How does a small protein hold a surface crowded with arginines? The target is a DUF3024 domain-containing protein from Chloroflexota, and the site in question is mostly strand. Its arginines offer positive charge, but acids sit among them, and tyrosines, a methionine and an alanine add greasier ground. A binder has to match charge with charge while still burying some nonpolar surface. The binder here is a nanobody, which reaches the target through three loops, CDR1, CDR2 and CDR3.

Everything said below about structures and effects is a likely but untested prediction from a computed model, not a measurement.

Target sequence: MNPTEYLIVIKTTIVANPIIASHQITRQRSSDYDAYIRVIASFIDNSRLEIMEYARITVEDDMELTRYSYHWMDSDNNLLIRWDNAEHYPDLPNFPYHLHDGDEKNVVPGEPMNISRVLDLIAERLEK

Starting nanobody: DVQLVESGGGLVQAGGSLRVSCAASGRTDIINYMGWFRQAPGKEREFVAAIDLLGGDTYYADSVKGRFTISRDSAKNTVYLQMNSLKPEDTAVYYCAASSSLDGSYVPPAELYDYWGQGTQVTVSS

In silico complex, binder last:
């Protein structure tokens, strides 16, 4: 998979997801070796997700998601959850993976994420 | 583990131009934003401009929009601030800063800038 194909997969994943009411790609770029995309998605409950992905081609000619941020907020722009892998909290277990739960200062250990996992987690929360 | 070195400050007449630069070294692979802050005597440090190193987007304080331009040379790990139409109110120490934050909704606030330069003096005479 090349960087251009990676961007198509991300955009297709967003378009195909039934909990997304609308979306706007605010920036995208690719080269022979990397891809960057930023999207704002609105969900059926009027909450929003700001998506940033940066992926690089590997030595096996595959794509690796190396940096990401998934910032989920309610209709008043209050933080619900942000999943990211910024190397900002080196003392947390499972560094660099973490999330901000309900408050920017409430940082807890996380797992590696991608857009499909985040959308599944949001869909589960919306069902309750 | 990231080092930032500013250069290019000096004395300039009001209405003039100046370019300051910031060279990054060390673990530059972990930084996602670089920017400029400034502090005038007796005032709090304030945001001037920032650049998203991954996406290329730029951000400016309202007081400098249209006059200042932030840019980068990724081959040299260097960020520039071109300051045009300078005013006496622009007189300050200008600090380069870098952040490892990945905030998806806005440029990182000042507390998320982990790395700071020593500062370079810019003086605008009237």
């Amino acid at each position: 998979m090349n960087p251009t194909e990676y961007l198509i997969v991300i955009k297709t994943t967003i378009v195909a997801n039934p909990i997304i009411a609308s979306h706007q790609i605010t920036r995208q770029r690719s080269s022979d070796y990397d891809a960057y995309i930023r999207v704002i998605a609105s969900f059926i409950d009027n909450s929003r997700l700001e998506i940033m992905e940066y992926a690089r081609i590997t030595v096996e000619d595959d794509m690796e998601l190396t940096r990401y941020s998934y910032h989920w907020m309610d209709s008043d722009n209050n933080l619900l959850i942000r999943w990211d892998n910024a190397e900002h909290y080196p003392d947390l277990p499972n560094f660099p993976y973490h999330l901000h739960d309900g408050d920017e200062k409430n940082v807890v250990p996380g797992e590696p994420m991608n857009i499909s996992r985040v959308l599944d987690l949001i869909a589960e929360r919306l069902e309750k | 583990d990231v080092q930032l070195v500013e250069s290019g400050g000096g004395l300039v007449q009001a209405g003039g131009s100046l370019r300051v630069s910031c060279a990054a070294s060390g673990r530059t692979d972990i930084i996602n934003y670089m920017g400029w802050f400034r502090q005038a005597p007796g005032k709090e440090r304030e945001f001037v401009a920032a650049i998203d190193l991954l996406g290329g987007d730029t951000y400016y304080a309202d007081s400098v929009k249209g006059r200042f331009t932030i840019s980068r040379d990724s081959a040299k790990n260097t960020v520039y601030l071109q300051m045009n139409s300078l005013k006496p109110e622009d007189t300050a120490v200008y600090y380069c800063a870098a952040s490892s934050s990945l905030d998806g909704s806005y440029v990182p606030p000042a507390e998320l800038y982990d790395y700071w330069g020593q500062g370079t003096q810019v003086t605008v005479s009237s």

Numbers count residues along each chain as shown, not by an antibody scheme. The target's site includes Arg27, Arg29, Arg38, Arg67 and Arg82, the acids Glu50, Glu87 and Glu104, and Tyr36, Met52, Tyr54, Ala86 and His88.

In the starting model, the binder's Asp52, Asp57 and Asp103 form salt bridges with the target's Arg38, Arg27 and Arg82. The binder's Arg27 pairs with the target's Glu87, and its Leu54 and Leu102 supply nonpolar packing. Each design below is compared with the incumbent, the best design so far, and replaces it only if predicted to be better.

## Design 1: position 100

What happens with valine in place of Ser100? This CDR3 serine hydrogen-bonds to the target's His88 and to the backbone of Glu87.

Result: the swap is expected to hurt badly, and the starting design stays the incumbent. The model finds no placement it trusts, so there are no new contacts to read. Valine's side chain cannot form serine's hydrogen bonds, but whether that causes the drop is uncertain.

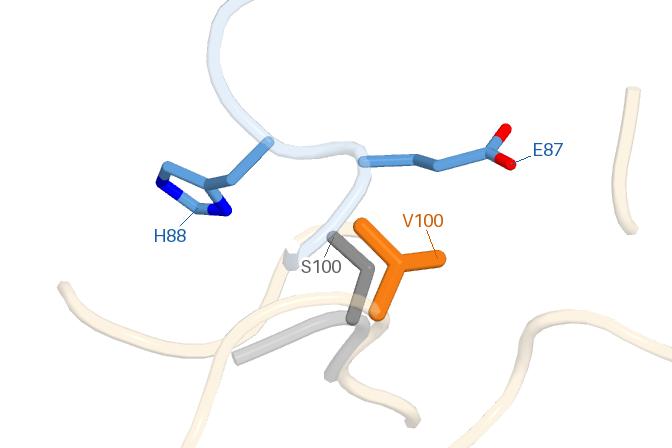
Valine (orange) in place of Ser100 (gray), laid onto the earlier pose near the target's Glu87 and His88 (blue). Only one of the repeated predictions is pictured each time, with dashes for its possible hydrogen bonds; a bond that most other predictions lack is treated as absent in the text.

## Design 2: positions 56 and 106

Can two side chains at the edges do more? This design puts tyrosine in place of Gly56 in CDR2, which only grazes the target's Arg27, and arginine in place of Tyr106 in CDR3, which has slight contact with Glu104.

Result: the pair is expected to help, and both swaps carry forward. Tyr56 now packs against the target's Arg29, while Arg106 holds no steady contact. A tyrosine ring can lie well against an arginine side chain, which may be part of the gain, but the two swaps are not tested apart.

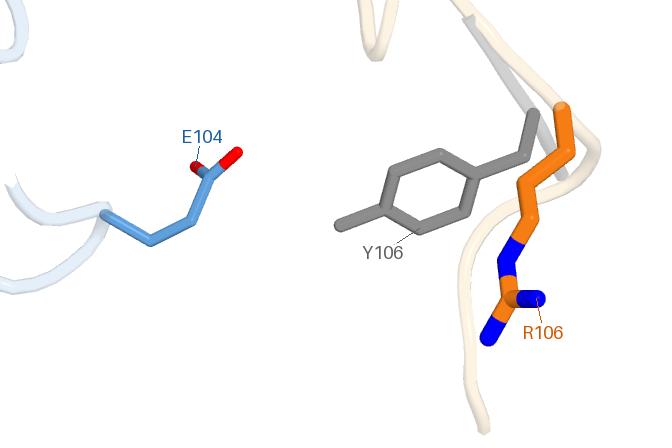
Arginine in place of Tyr106, near the target's Glu104.

## Design 3: position 55

Would an acid suit this arginine-rich corner? Glutamate goes in place of Gly55, whose backbone hydrogen-bonds to the target's Arg27.

Result: this is expected to hurt badly, so the incumbent stands. No reliable pose emerges. Opposite charge alone evidently does not rescue the swap; a likely reason is bulk, since glycine has no side chain and glutamate has a long one.

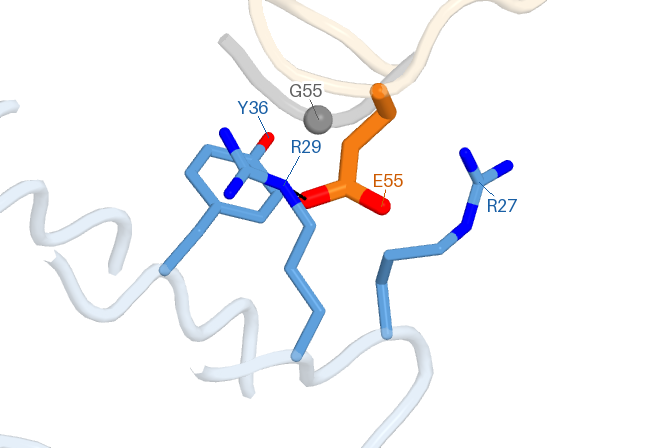
Glutamate in place of Gly55, near the target's Arg27, Arg29 and Tyr36.

## Design 4: positions 33 and 52

Does a longer acid reach better? Glutamate replaces Asp52, which hydrogen-bonds to the target's Tyr36, and valine replaces Tyr33, which has only faint contact with Arg38.

Result: together they are expected to hurt badly, and neither is kept. Glu52 keeps the bond to Tyr36 and even adds a salt bridge with Arg38, while Val33 holds nothing steadily. Leu102 loses its backbone hydrogen bond to Ser69, but that seems a small loss for so large a drop. The contacts do not explain it.

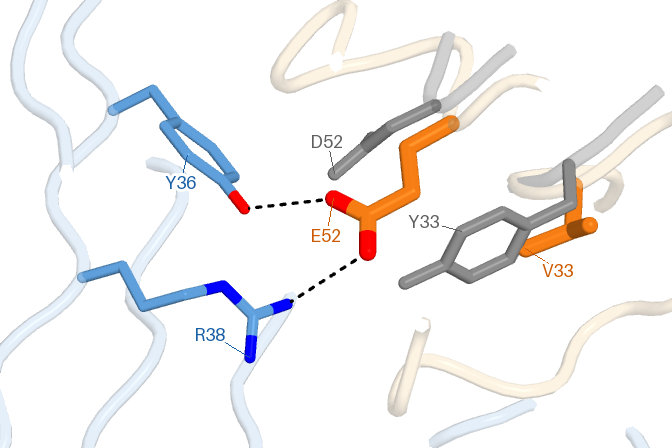
Glutamate in place of Asp52 and valine in place of Tyr33, near the target's Tyr36 and Arg38.

## Design 5: positions 100 and 102

How much does the CDR3 tip depend on its side chains? Tyrosine replaces Ser100, which hydrogen-bonds to His88. Glycine replaces Leu102, which packs against the target's Met52, Asp84 and Ala86 and bonds through its backbone to Ser69.

Result: the pair is expected to hurt badly, leaving the incumbent in place. The model cannot settle the complex. Glycine removes all of leucine's nonpolar side chain, a plausible cause, though the much larger Tyr100 could share the blame.

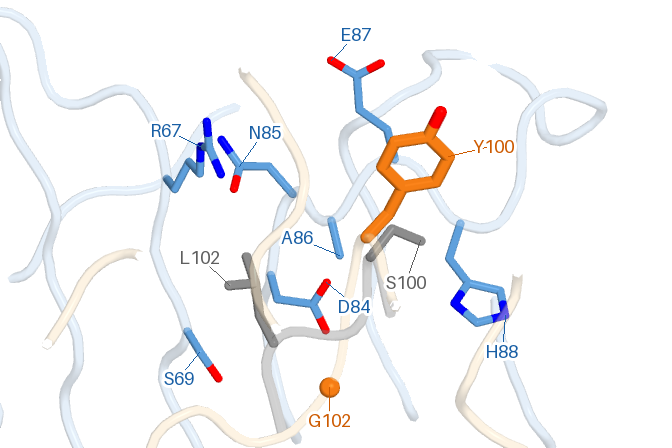
Tyrosine in place of Ser100 and glycine in place of Leu102, laid onto the earlier pose near the target's Met-flanking strand residues Arg67 and Ser69 and loop residues Ala86 and His88.

## Design 6: positions 55 and 103

Could greasy side chains serve here? Methionine replaces Gly55, with its backbone bond to the target's Arg27, and leucine replaces Asp103, which sits uncomfortably near the like-charged Glu104.

Result: a large loss is predicted, and the incumbent is unchanged. Again there is no dependable pose. Methionine, like glutamate before it, puts bulk where glycine had none, but the design cannot separate that from the loss of Asp103's charge.

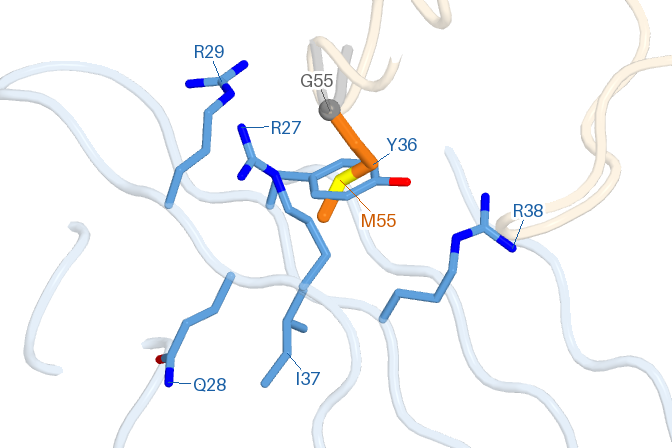
Methionine in place of Gly55, laid onto the earlier pose near the target's Arg27, Arg29 and Tyr36.

## Design 7: position 33 alone

What does valine in place of Tyr33 do by itself? The tyrosine touches the target's Arg38 only lightly.

Result: it is expected to make little difference, so the incumbent is retained. Val33 has no steady contact, though Leu102 now packs on Arg67. With so little contact to lose, a small effect is reasonable. The comparison also points to glutamate at position 52 as the damaging part of design 4.

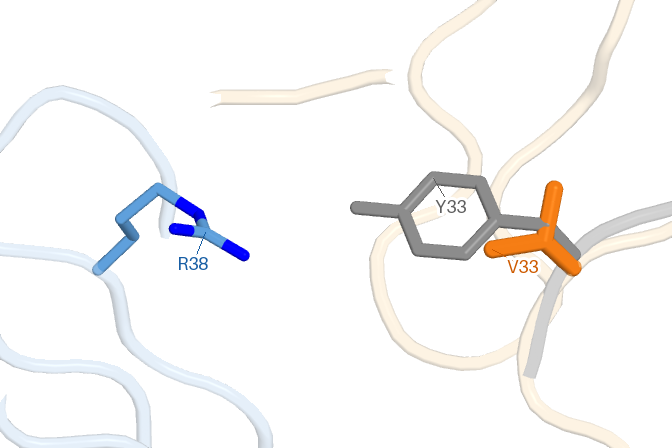
Valine in place of Tyr33, near the target's Arg38.

## Design 8: position 100 again

Does valine in place of Ser100 fare differently now that Tyr56 and Arg106 are present? The serine still hydrogen-bonds to the target's His88.

Result: this time the swap is expected to help, and Val100 joins the incumbent. It packs against His88, and Leu102 gains packing on Arg67. Nonpolar contact may repay the lost hydrogen bond. Why the same swap fails in the starting design is not clear from the contacts; its effect seems to depend on the surrounding sequence.

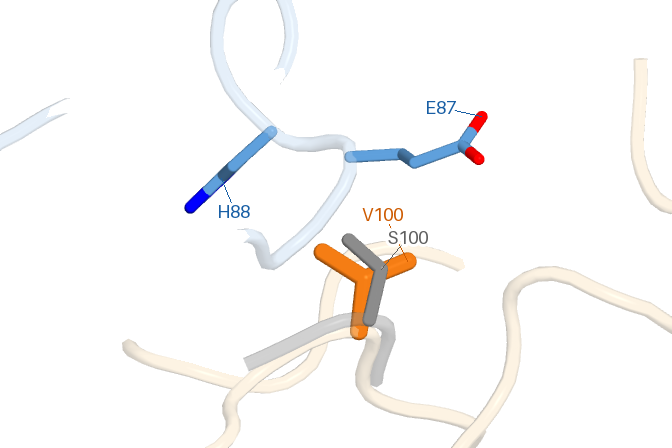
Valine in place of Ser100, near the target's Glu87 and His88.

## Design 9: positions 52, 56, 103 and 104

Can the charges be rearranged? Tyrosine replaces Asp52, which bonds to the target's Tyr36; aspartate replaces Tyr56, which packs on Arg29; glutamate replaces Asp103, which pairs with Arg82 but lies near Glu104; and aspartate replaces Gly104, whose backbone bonds to Arg38.

Result: the set is expected to hurt badly, and none of it is kept. No trustworthy pose results. Position 52 loses its negative charge in an arginine-rich area, one possible reason among four entangled swaps.

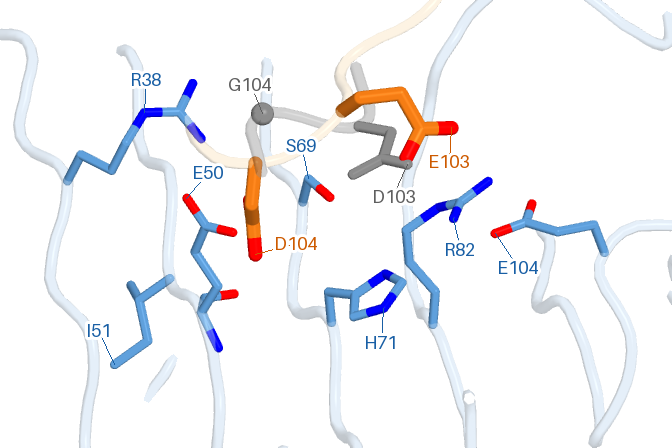
Glutamate in place of Asp103 and aspartate in place of Gly104, laid onto the earlier pose near the target's Arg38, Arg82 and Glu104.

## Design 10: positions 33 and 54

Will a positive side chain do leucine's job? Lysine replaces Leu54, which packs on the target's Tyr36, Tyr54 and Arg67 and bonds through its backbone to Arg29. Valine replaces the lightly touching Tyr33.

Result: the pair is expected to hurt badly, and the incumbent holds. The model offers no firm pose. Lysine brings positive charge towards arginines, a likely problem. Valine at 33 makes little difference alone in an earlier incumbent, so suspicion falls on lysine.

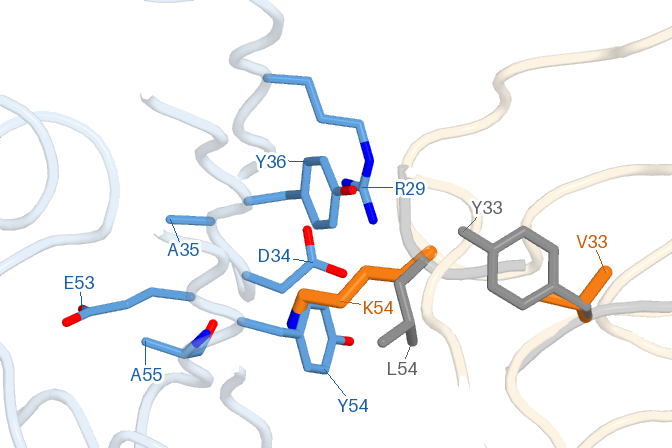
Lysine in place of Leu54 and valine in place of Tyr33, laid onto the earlier pose near the target's Arg29, Tyr36 and Tyr54.

## Design 11: position 30

Does the shape of a greasy side chain matter? Leucine goes in place of Ile30, a CDR1 residue that packs on the target's Glu87.

Result: the swap is expected to hurt, and isoleucine stays. Leu30 still packs on Glu87, so the local contact does not explain the loss. Elsewhere, Asp103 stops packing on Arg82, and Ser105 loses its backbone hydrogen bond to Glu50.

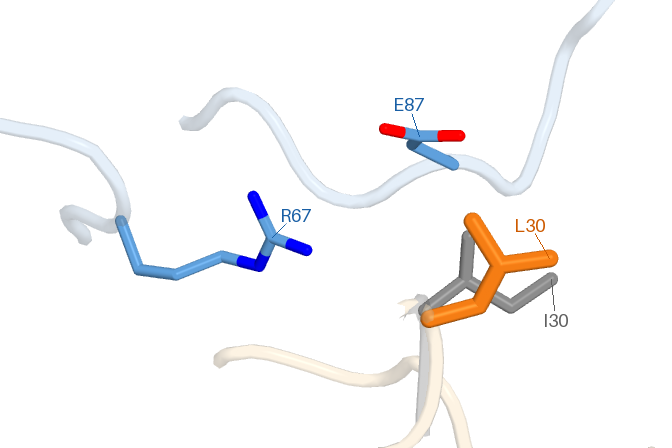
Leucine in place of Ile30, near the target's Arg67 and Glu87.

## Design 12: position 31

Is a polar residue acceptable next door? Threonine replaces Ile31, which has only marginal contact with the target's Arg67.

Result: it is expected to change little, and the incumbent keeps Ile31. Thr31 gains a hydrogen bond to Arg67, but through its backbone, so the new side chain does not make it. The old side chain had little contact to give up.

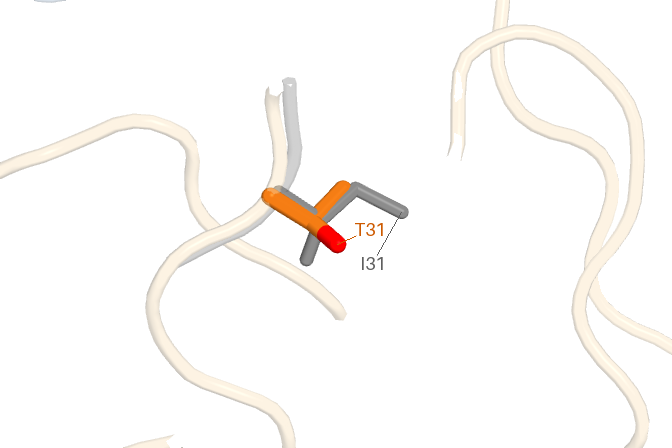
Threonine in place of Ile31, with no target residue close enough to be drawn.

## Design 13: positions 30, 33, 55 and 104

What if more bulk and positive charge arrive together? Leucine replaces Ile30, which packs on Glu87; arginine replaces Tyr33, which grazes Arg38; arginine replaces Gly55, backbone-bonded to Arg27; and leucine replaces Gly104, backbone-bonded to Arg38.

Result: the group is expected to hurt, so it is dropped. The binder sits differently: Leu30 bonds through its backbone to Arg38, Arg55 pairs with the target's Asp34, Leu104 makes only light contact with Asp34 and Tyr54, and Arg33 finds nothing steady. Added positive charge suits the original arginine-rich site poorly, which may favor the shift, but no single swap can be blamed.

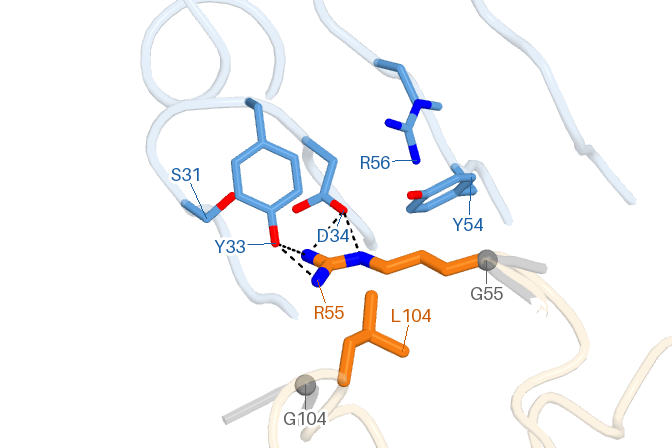
Arginine in place of Gly55 and leucine in place of Gly104, with the old binder laid onto the new pose near the target's Asp34 and Tyr54.

## Design 14: positions 54, 55, 104 and 114

Can smaller adjustments be combined? Proline replaces Leu54, which packs on Tyr36, Tyr54 and Arg67; alanine replaces Gly55, backbone-bonded to Arg27; asparagine replaces Gly104, backbone-bonded to Arg38; and arginine replaces Asp114, which bonds to and packs on His88.

Result: a large loss is expected, and all four are left behind. Pro54 no longer packs on Arg67. Ala55 keeps its backbone bond and touches Tyr36, Asn104 bonds to Glu50, and Arg114 reaches the backbone of Glu87. Yet Asp52 loses Tyr36, and Asp103 loses its salt bridge with Arg82. Losing that pairing of opposite charges may outweigh the gains.

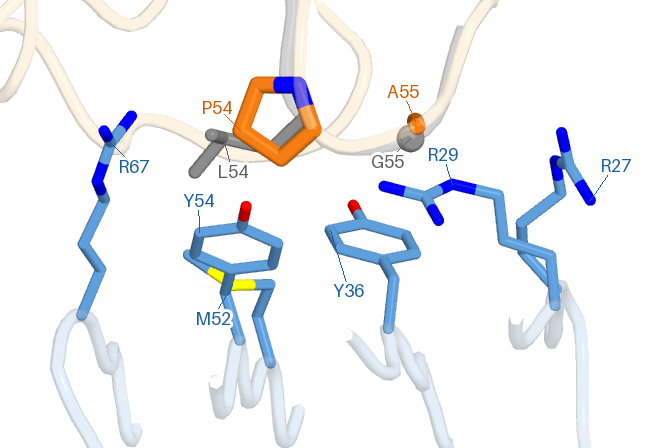
Proline in place of Leu54 and alanine in place of Gly55, near the target's Arg27, Tyr36, Tyr54 and Arg67.

## Design 15: positions 27 and 102

Will close relatives substitute? Histidine replaces the binder's Arg27, which forms a salt bridge with the target's Glu87. Isoleucine replaces Leu102, which packs on Met52, Arg67 and Ala86 and bonds through its backbone to Ser69.

Result: the two are expected to hurt badly, and the incumbent remains. There is no pose to rely on. Histidine carries positive charge less dependably than arginine, which may weaken the pairing with Glu87, but isoleucine's share is unknown.

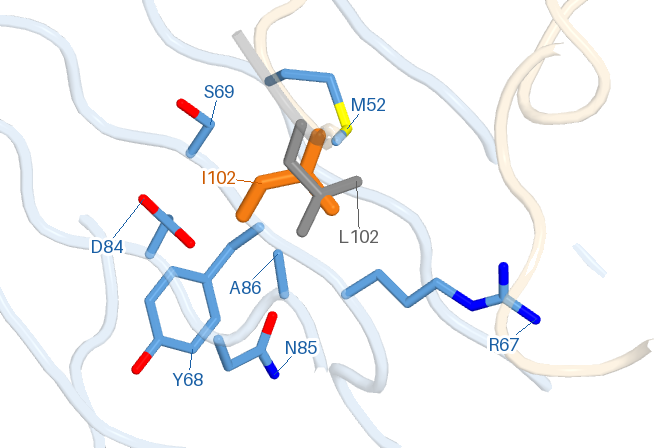
Isoleucine in place of Leu102, laid onto the earlier pose near the target's Met52, Arg67 and Ala86.

## Design 16: positions 33, 105, 107 and 111

Can CDR3 gain a stronger hold? Histidine replaces Ser105, which bonds through its backbone to the target's Glu50. Phenylalanine replaces Tyr33, still a light touch on Arg38, while isoleucine replaces Val107 and glycine replaces Glu111, neither in steady contact.

Result: the set is expected to help, and all four swaps carry forward. His105 hydrogen-bonds to Glu50 and packs on His71; the other three new residues add almost nothing directly. Leu102 moves its backbone bond from Ser69 to Arg38 and packs on Tyr68, while Gly104 loses its bond to Arg38 and Arg106 comes near the like-charged Arg82. His105's new contacts are the likeliest source of the gain, though it is not tested alone.

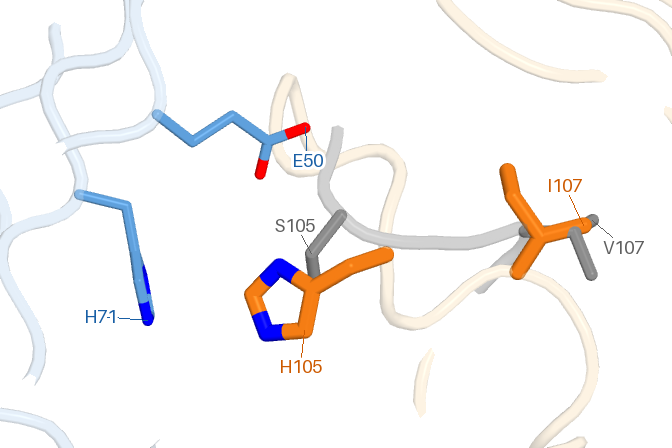
Histidine in place of Ser105 and isoleucine in place of Val107, near the target's Glu50 and His71.

## Design 17: positions 55, 100, 104 and 114

Do more side-chain contacts mean a better design? Aspartate replaces Gly55, backbone-bonded to Arg27; isoleucine replaces Val100, which packs on His88; leucine replaces Gly104, which brushes Arg38; and arginine replaces Asp114, hydrogen-bonded to His88.

Result: the combination is expected to hurt badly, and the incumbent is kept. Asp55 also packs on Tyr36, Ile100 on Glu87 and His88, and Leu104 on Arg38 and Met52, while Arg114 bonds to the backbone of Glu87 and His88. But Asp52 loses both its hydrogen bond to Tyr36 and its salt bridge with Arg38, and Leu102 loses its backbone bond to Arg38. The lost charge pairing is a plausible reason, with the culprit swap unresolved.

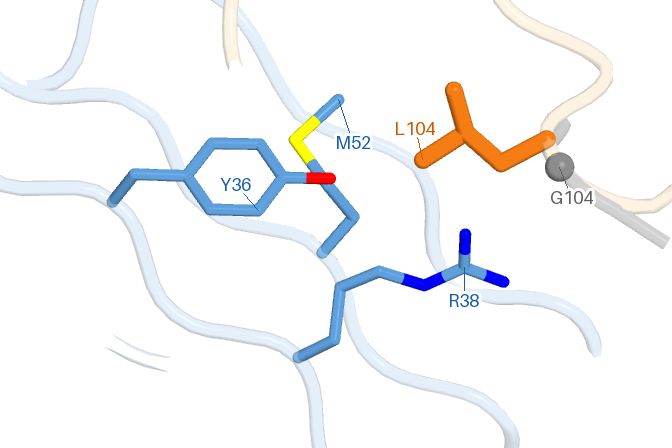
Leucine in place of Gly104, near the target's Tyr36, Arg38 and Met52.

## The final design

The overall best is the incumbent from design 16, carrying Phe33, Tyr56, Val100, His105, Arg106, Ile107 and Gly111. It is predicted to be far better than the starting design, with a confidently modelled interface.

Final nanobody: DVQLVESGGGLVQAGGSLRVSCAASGRTDIINFMGWFRQAPGKEREFVAAIDLLGYDTYYADSVKGRFTISRDSAKNTVYLQMNSLKPEDTAVYYCAASVSLDGHRIPPAGLYDYWGQGTQVTVSS

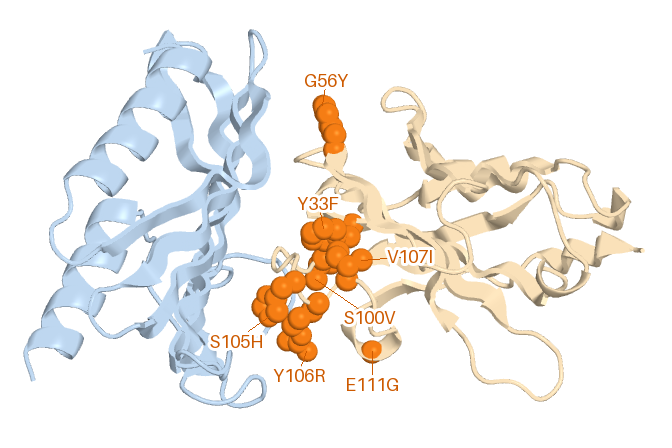
The whole final complex, with the target pale blue, the binder pale orange and the side chains that differ from the start as orange spheres.

## What this target wants

The predictions favor negative side chains facing the target's arginines: Asp52 at Arg38, Asp57 at Arg27 and Asp103 at Arg82. Asp57 is never varied, and changes at 103 come only in groups. The binder's Arg27 answers Glu87, and Arg106 pairs with Glu104 in the final model. Exact fit matters as well as charge, since the longer glutamate at 52 appears harmful.

Between these pairs, nonpolar and aromatic side chains do the packing: Leu54 on the tyrosines and Arg67, Leu102 on Met52 and Ala86, Tyr56 on Arg29, and Val100 on His88. Val100 helps only once Tyr56 and Arg106 are present. His105 looks useful beside Glu50 and His71, with the doubt that comes from arriving in company.

The predictions favor keeping glycine at 55, where every replacement tried loses, although only glutamate is tested alone. Gly104 and Asp114 also look best left alone, on evidence from grouped swaps only. Ile30 is worth keeping, while positions 31 and 33 tolerate threonine and valine respectively. Above all, avoid bringing lysine or arginine up to the arginine-rich strands, and do not trade an established charge pair for a few extra contacts.